The target was D-aminoacyl-tRNA deacylase.

Target sequence: MKAVIQRVSEARVEVDGSTVGAIGRGILVLLGVEKGDTERDAAWLAEKMAGLRIFEDDAGKMNLSVREVEGSILAVSQFTLAGNCAKGRRPSFDTAAPPDEGKRLYDRFVDLIRETGIPTATGIFQADMKVHLVNDGPVTFILDTKSRSSST

Starting minibinder sequence: GDEVYEFLASFFEPVPLNDPKYAGIRVFQSEARGGLYRLASFMVKGFLYNILGSVSVVDLDEVAAEYDRLR

Predicted complex (target, then binder):
């Protein structure tokens, strides 16, 4: 399971010209659910993202979590991981989970973040989504659960 | 930083824009399940704006109008 995480001053998702999810200061997460992913992968990513110290304190150091700055999360499914990068540097483009499993684990990931007490907005799964964001920094992280096994 | 941009560009191929009305706008595209995906990006007052979606919902003329409105 992969996540592209961006620190934002604002972000929103539009579907058919209407805003369906929006946040101010916080994190935009682009979630890619892959074949063989489990609820354990979703749980690890949700916990990691909630605890990431990527917000600046009064000294300008990245020492604060999204919760500590009273920020929000906008969770969006499968944007960057469904792309054809065969012409670029990505070795595979068919690693995405089947739609039903993708939705189940995306919904679980959202539920797990909300259980931490972080306000969480979403898009619409498999809708033709237009994502607007203002990257604050810019600050971007990539998390990949495939490399987190006990052998990493 | 430029590293962030290069990482996102690893999923997307840059699209050369030769029309002056798109000056200051970067566009990247990638094939995804169900069609072409577009990332449009510009800077306004030190803020990096990104607009991401299919080519049917990320219209370059609308992006250019947004950029002009925000400048």
């Amino acid at each position: 399971m992969k996540a592209v995480i961006q620190r934002v001053s604002e972000a929103r998702v539009e579907v058919d010209g209407s805003t369906v999810g929006a946040i101010g200061r916080g994190i935009l997460v682009l979630l890619g659910v892959e074949k063989g992913d489990t609820e354990r992968d979703a749980a690890w990513l949700a916990e990691k993202m909630a605890g990431l110290r990527i917000f600046e304190d009064d000294a300008g150091k990245m020492n604060l979590s999204v919760r500590e700055v009273e920020g929000s999360i906008l969770a969006v499914s499968q944007f960057t991981l469904a792309g054809n990068c065969a012409k670029g540097r990505r070795p595979s483009f068919d690693t995405a989970a089947p739609p039903d499993e993708g939705k189940r684990l995306y919904d679980r990931f959202v539920d797990l973040i909300r259980e931490t007490g972080i306000p969480t907005a979403t898009g619409i799964f498999q809708a033709d989504m237009k994502v607007h964001l203002v990257n604050d920094g810019p600050v971007t992280f990539i998390l990949d659960t495939k490399s987190r096994s006990s052998s990493t | 930083g430029d590293e962030v941009y290069e990482f996102l560009a690893s999923f997307f191929e840059p699209v050369p824009l030769n029309d002056p009305k798109y000056a200051g706008i970067r566009v990247f595209q990638s094939e995804a399940r169900g069609g072409l995906y577009r990332l449009a990006s510009f800077m306004v007052k030190g803020f990096l704006y990104n607009i991401l979606g299919s080519v049917s919902v990320v219209d370059l003329d609308e992006v250019a109008a947004e950029y002009d409105r925000l400048r």

All structures and binding outcomes described here were computational predictions, and none was measured experimentally.

## Design 1: F7I and E13K

The starting binder, which served as the first template, received F7I and E13K. In its first helix, F7 had rested against target V4 and I142, while loop residue E13 had touched target K87. Predicted affinity was higher, and the template took on both mutations. I7 lay against target T140 and I142, K13 had no lasting partner, and binder A32 and R33 reached target T80 and F93, respectively. A compact, branched side chain may have suited this strand surface better than a ring, although the effects of the two mutations could not be separated.

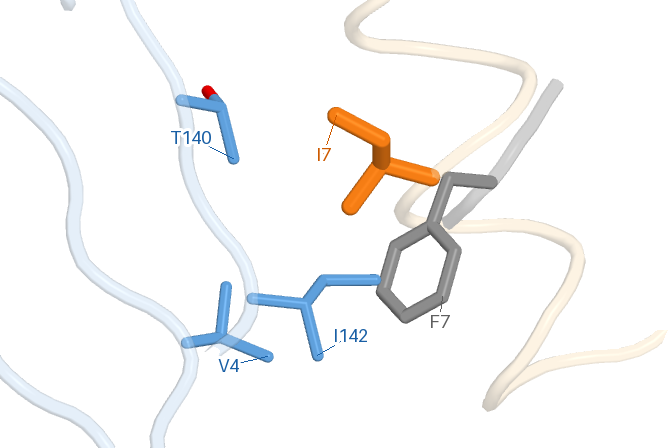
F7I beside target V4, T140 and I142, with the old side chain in gray, the new one in orange and target residues in blue. In every panel, a dashed line is a polar contact in that particular model; some don't hold up in repeat predictions, and the text doesn't count them.

## Design 2: S10Y

S10Y enlarged a first-helix residue that had grazed target C85 and I142. The predicted effect was neutral, and the template kept S10. The tyrosine only brushed target C85, while binder A32 replaced R33 against target F93. The ring apparently found little additional surface to cover.

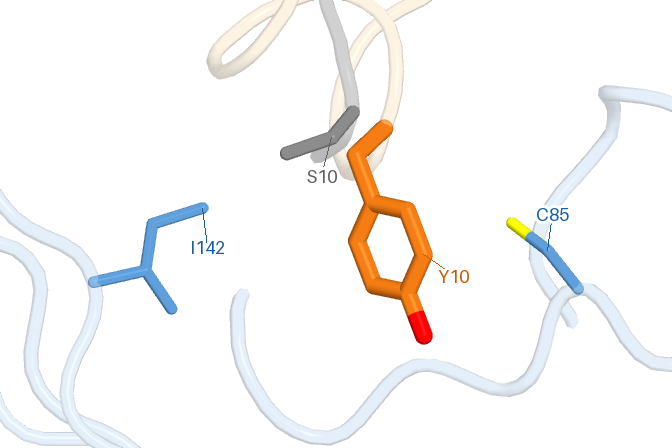
S10Y shown with target C85 and I142.

## Design 3: F12Y

F12Y added a hydroxyl to a binder loop residue in marginal contact with target T80. The design underperformed the template by a wide margin in silico and was set aside. It could not be placed reliably on the target. A hydroxyl can be costly to bury without a partner, but no contacts were available to test that explanation.

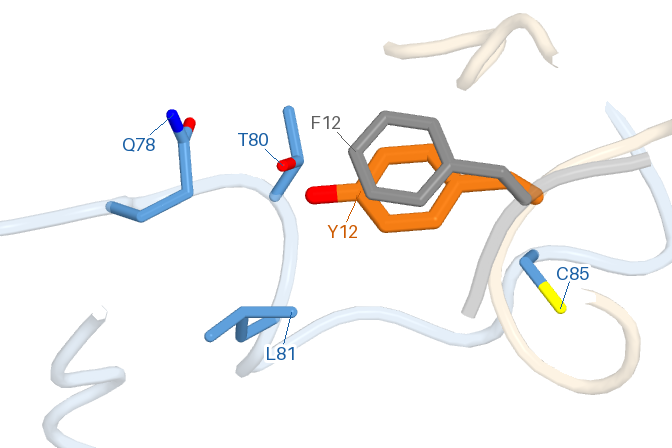
F12Y overlaid on the template's pose, with target Q78, T80, L81 and C85.

## Design 4: E31Y

In the binder's first strand, E31Y put an aromatic ring in place of an acidic side chain that had just reached target G88. Predicted affinity was far lower, so E31 stayed. No dependable binding arrangement emerged, and the glutamate's faint contact did not account for so large a loss.

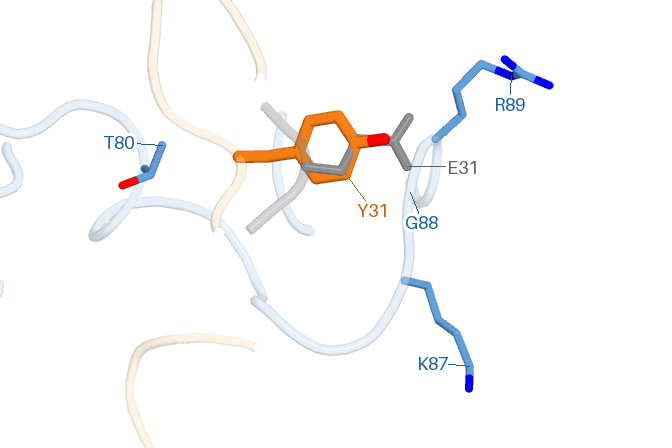
E31Y superimposed on the template's pose, near target T80, K87, G88 and R89.

## Design 5: V4Q and G53V

This design combined V4Q and G53V. Binder V4, in a loop, had sat against target P138 and T140, and G53, in the third strand, had skimmed target M129. The modelled interaction became much weaker, and neither mutation was kept. The bound position was uncertain. Either the loss of a nonpolar contact or crowding at the former glycine could have been responsible.

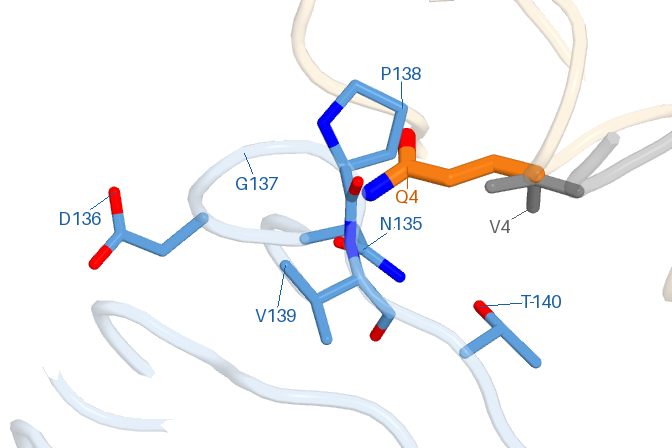
V4Q laid onto the template's pose, alongside target N135, D136, G137, P138, V139 and T140.

## Design 6: E31G and L48F

E31G was paired with L48F. Binder E31 had lightly touched target G88, whereas L48, in the third strand, had formed a backbone hydrogen bond with target N135 and leaned on both N135 and P138. The predicted effect was strongly negative, leaving the template unchanged. No credible complex was obtained. Both replacements of E31 had now ended this way, suggesting a role in the binder's fold, though the bulkier F48 may also have interfered.

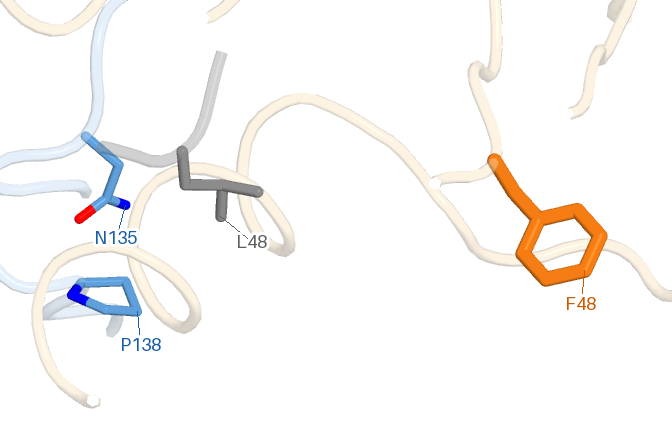
L48F placed on the template's pose, next to target N135 and P138.

## Design 7: Y49V

Y49V shortened a third-strand side chain that had lain against target V134. Predicted affinity fell sharply, and Y49 was retained. The variant had no well-defined position on the target. Since valine generally suits strands, the loss more plausibly reflected missing support from the tyrosine side chain, at the interface or within the binder.

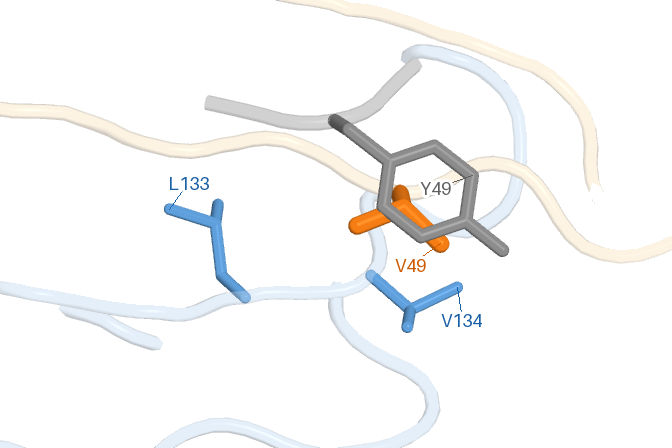
Y49V shown with target L133 and V134.

## Design 8: Y5D

Y5D altered a loop residue ahead of the binder's first helix that had made no persistent target contact. This design outperformed the template in silico and replaced it. D5 hydrogen-bonded to target N135 and T140 and also rested on T140. Binder Y37 gained a hydrogen bond to target Q78, while binder V4 left target P138 and T140, and binder R33 left target F93. The short carboxylate seemed well placed to accept hydrogen bonds from this polar patch.

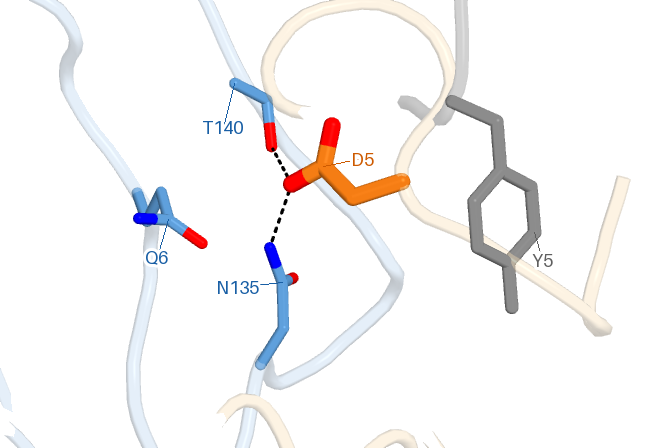
Y5D beside target Q6, N135 and T140.

## Design 9: D5A

D5A removed the binder carboxylate that had engaged target N135 and T140. The modelled interaction weakened, so D5 remained. Alanine held no stable contact, the binder shifted, and the hydrogen bond from binder Y37 to target Q78 disappeared. This supported the inference that aspartate had helped through its polar bonds, beyond simply being smaller than tyrosine.

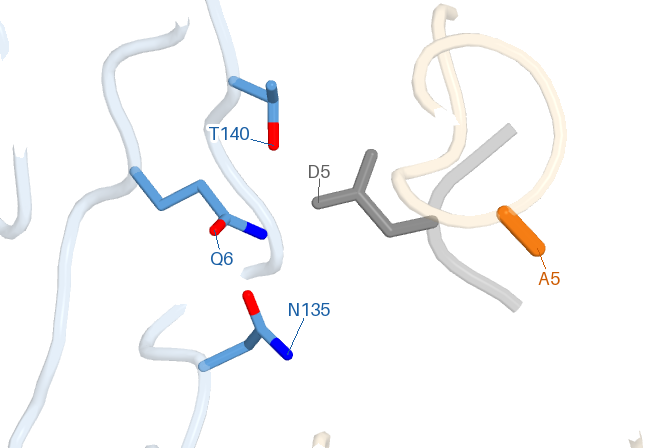
D5A with target Q6, N135 and T140.

## Design 10: I7W

I7W introduced a large aromatic group where binder I7 had met target T140 and I142. Predicted affinity was lower, and the mutation was dropped. W7 contacted target V4, L81 and I142 in a displaced pose. Binder Y37 exchanged its bond to target Q78 for packing against target F79, binder F11 lost target I142, and binder N50 lost its hydrogen bond to target Q6. The indole was probably too bulky to fit without disturbing its neighbours.

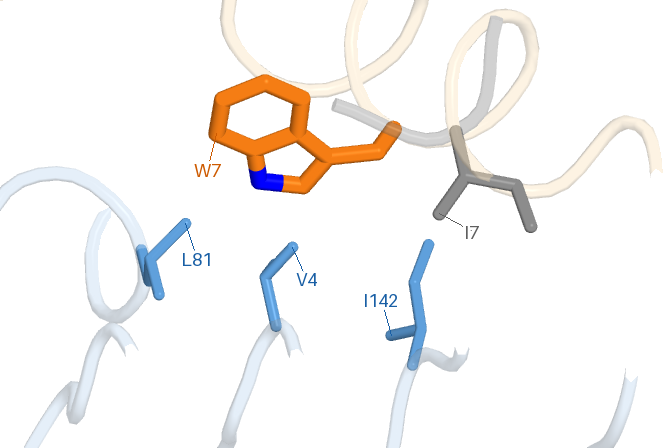
I7W with the old binder laid onto the new pose, showing target V4, L81 and I142.

## Design 11: F47K

F47K placed a charged side chain in the third strand, where the phenylalanine had touched target V134. The predicted effect was positive, and K47 entered the template. Lysine preserved the contact with target V134, although binder N50 no longer bonded to target Q6. Its aliphatic stem may have supplied enough packing while its charge faced solvent, but the contacts alone did not explain the gain.

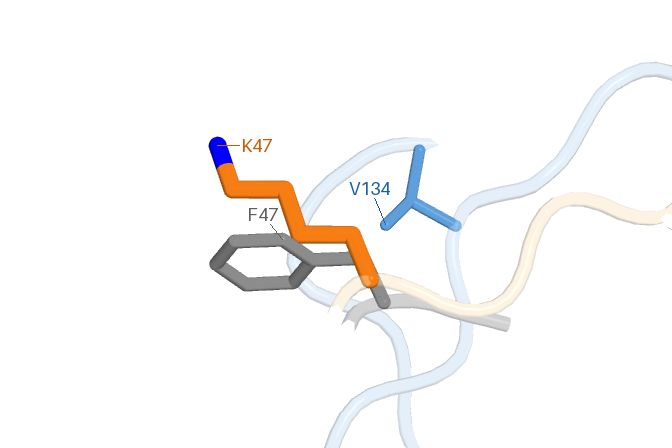
F47K next to target V134.

## Design 12: L52F

L52F changed a third-strand residue whose backbone had hydrogen-bonded to that of target V131. Predicted affinity was essentially unchanged, and the template retained leucine. F52 kept the bond and nestled against target L30, V131 and L133, while binder Y37 gained contact with target T80. The site appeared to accommodate a larger hydrophobic group without rewarding it.

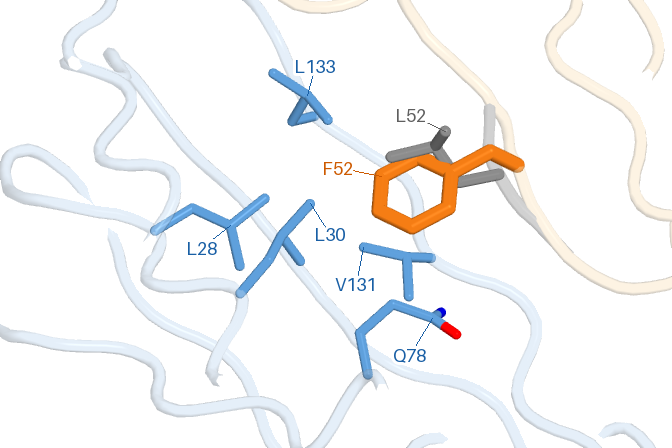
L52F among target L28, L30, Q78, V131 and L133.

## Design 13: I7S and I51S

I7S and I51S exchanged two isoleucines for small polar residues. Binder I7 had contacted target T140 and I142, and I51, in the third strand, had lain against target K130 and H132. The design underperformed severely in silico and was discarded. Its placement on the target was unresolved. Removing nonpolar packing from separate parts of the interface was a likely cause, though the share of each mutation was unknown.

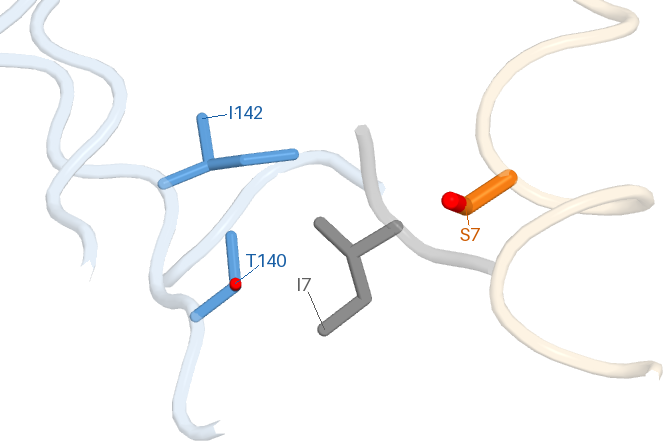
I7S overlaid on the template's pose, with target T140 and I142.

## Design 14: I51V and S56E

I51V trimmed the side chain facing target K130 and H132, and S56E replaced a loop serine hydrogen-bonded to target D128. The modelled interaction was about as strong as before, and neither mutation was adopted. V51 kept the same partners, whereas E56 lost the hydrogen bond and brought a negative charge near target D128. A flexible glutamate may have limited the repulsion, or the mutations may have offset each other.

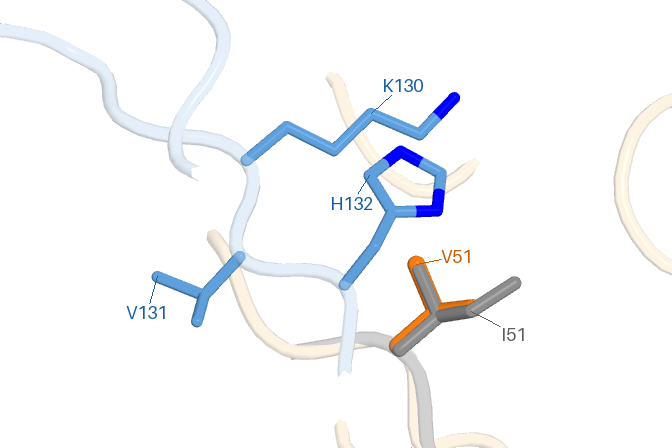
I51V beside target K130, V131 and H132.

## Design 15: G35K

G35K added a side chain at a second-strand position that had lacked any consistent target contact. Predicted affinity rose, and this design became the template. K35 made only glancing contact with target D128. Attraction to that carboxylate, or a firmer strand once glycine was replaced, might have helped, but so slight a contact established neither.

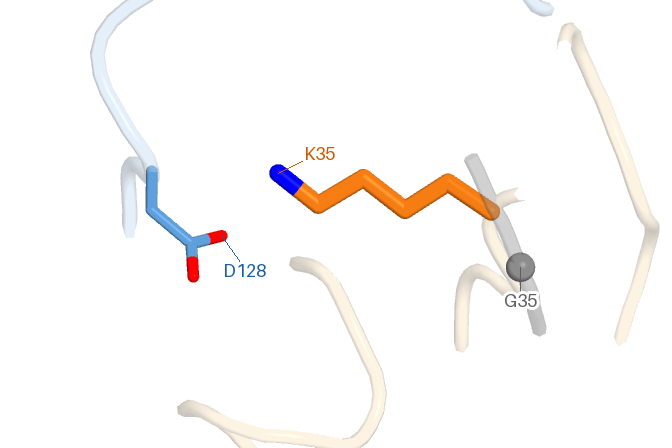
G35K shown with target D128.

## Design 16: L8N and Y49V

L8N was introduced together with Y49V. In the first helix, L8 had grazed target V4, Q6 and L30, while binder Y49 had rested on target V134. The predicted effect was negative, and the template stood. N8 had no regular partner, and V49 only brushed target L133 and V134. Binder D5 lost its hold on target N135 and T140, although binder V4 reached target P138 and the backbone of binder L48 gained a hydrogen bond to target N135. Reduced hydrophobic bulk may have loosened the region around D5. Unlike Y49V alone on an earlier template, this variant still had a defined pose.

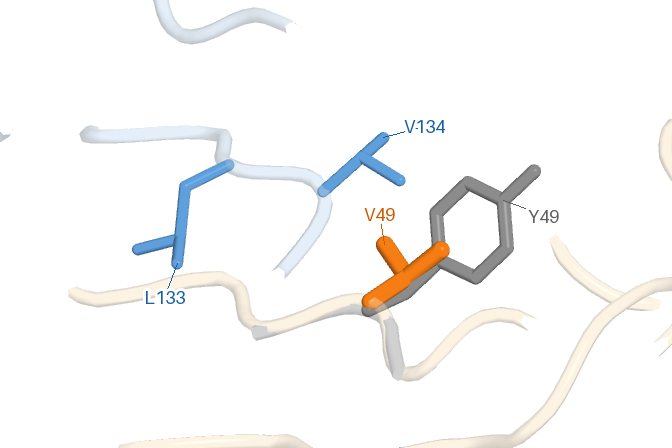
Y49V beside target L133 and V134.

## Design 17: Y49F and E66A

Y49F removed the hydroxyl from the ring touching target V134, and E66A altered a second-helix residue with no sustained target contact. The modelled interaction was far weaker, and both mutations were rejected. F49 still met target V134, and A66 stayed clear of the target. Binder V4 and F11 gained contacts with target P138 and K2, respectively, but binder D5 again let go of target N135 and T140. The hydroxyl or the glutamate may have stabilized the binder internally; this pairing could not show which.

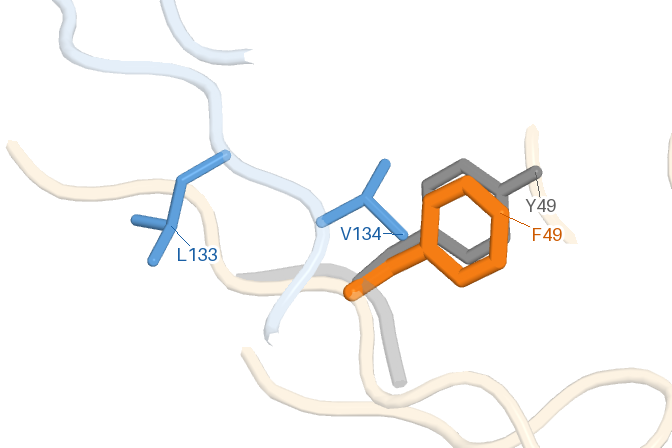
Y49F with target L133 and V134.

## Design 18: L8G

L8G removed the helical side chain that had lightly touched target V4, Q6 and L30. The design underperformed in silico, so L8 was kept. G8 made no lasting contact, and binder D5 lost its bonds to target N135 and T140, although the backbone of binder L48 gained one to target N135. Both replacements of L8 thus coincided with disengagement of D5, suggesting that leucine helped position the helix and the preceding loop.

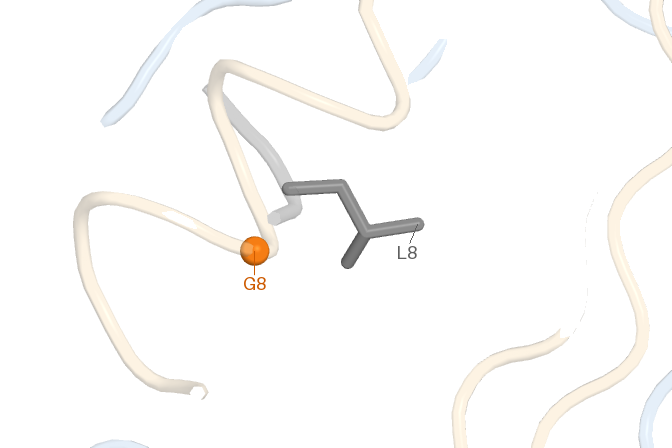
L8G with the old binder laid onto the new pose and no target residue close enough to be drawn.

## Design 19: F11N

F11N put a small amide in the first helix, where the aromatic ring had covered target V4, L81 and I142. Predicted affinity was lower, and the template kept F11. N11 made only marginal contact with target L81 and N84, probably because it was too short and polar for this hydrophobic patch.

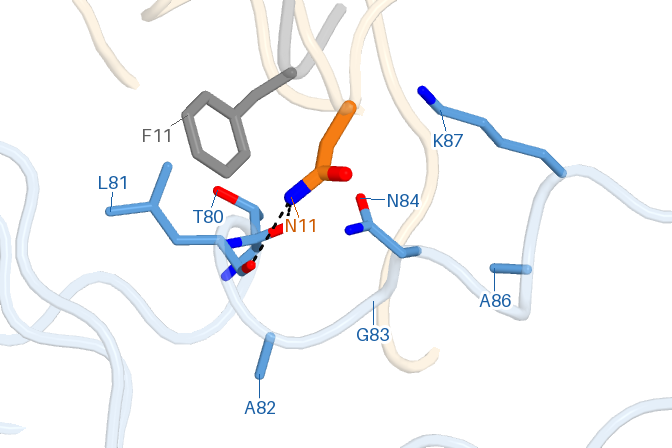
F11N near target T80, L81, A82, G83, N84, A86 and K87.

## The resulting binder and the target's preferences

Design 15 was the best overall. It carried Y5D, F7I, E13K, G35K and F47K, far outperformed the starting binder in silico, and had a confidently predicted interface.

Final sequence: GDEVDEILASFFKPVPLNDPKYAGIRVFQSEARGKLYRLASFMVKGKLYNILGSVSVVDLDEVAAEYDRLR

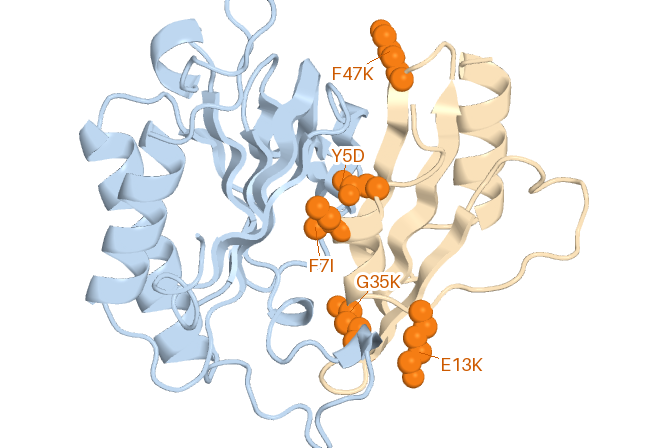
The whole final complex, with the target in pale blue, the binder in pale orange and side chains that differ from the start as orange spheres.

The predictions favored a binder strand paired with the target's strand, with the backbones of binder L48, N50 and L52 bonded to target N135, L133 and V131, respectively. Along this binder strand, lysine was preferred to phenylalanine at position 47, and tyrosine fared best at 49, both against target V134. A branched hydrophobic residue suited position 51, facing target K130 and H132, and either leucine or phenylalanine served at 52. Farther along, binder S54 and S56 hydrogen-bonded to target D128, binder V57 lay against target D128 and K130, and binder E62 formed a salt bridge with target K130, although none of these was tested alone.

Elsewhere, the predictions favored aspartate at binder position 5 for target N135 and T140, a medium-sized aliphatic residue at 7 for target T140 and I142, and a large hydrophobic ring at 11 for target V4, L81 and I142. Binder A32, R33 and Y37 covered the patch formed by target F79 and T80, and lysine was preferred to glycine at binder position 35, near target D128.

The predictions argued against tryptophan at binder position 7 and against reducing the hydrophobic side chains at 8 and 11, or at 7 and 51 together, to small or polar ones. They also favored leaving binder L8, F12 and E31 in place: these residues scarcely touched the target, yet every design that altered one had lower predicted affinity.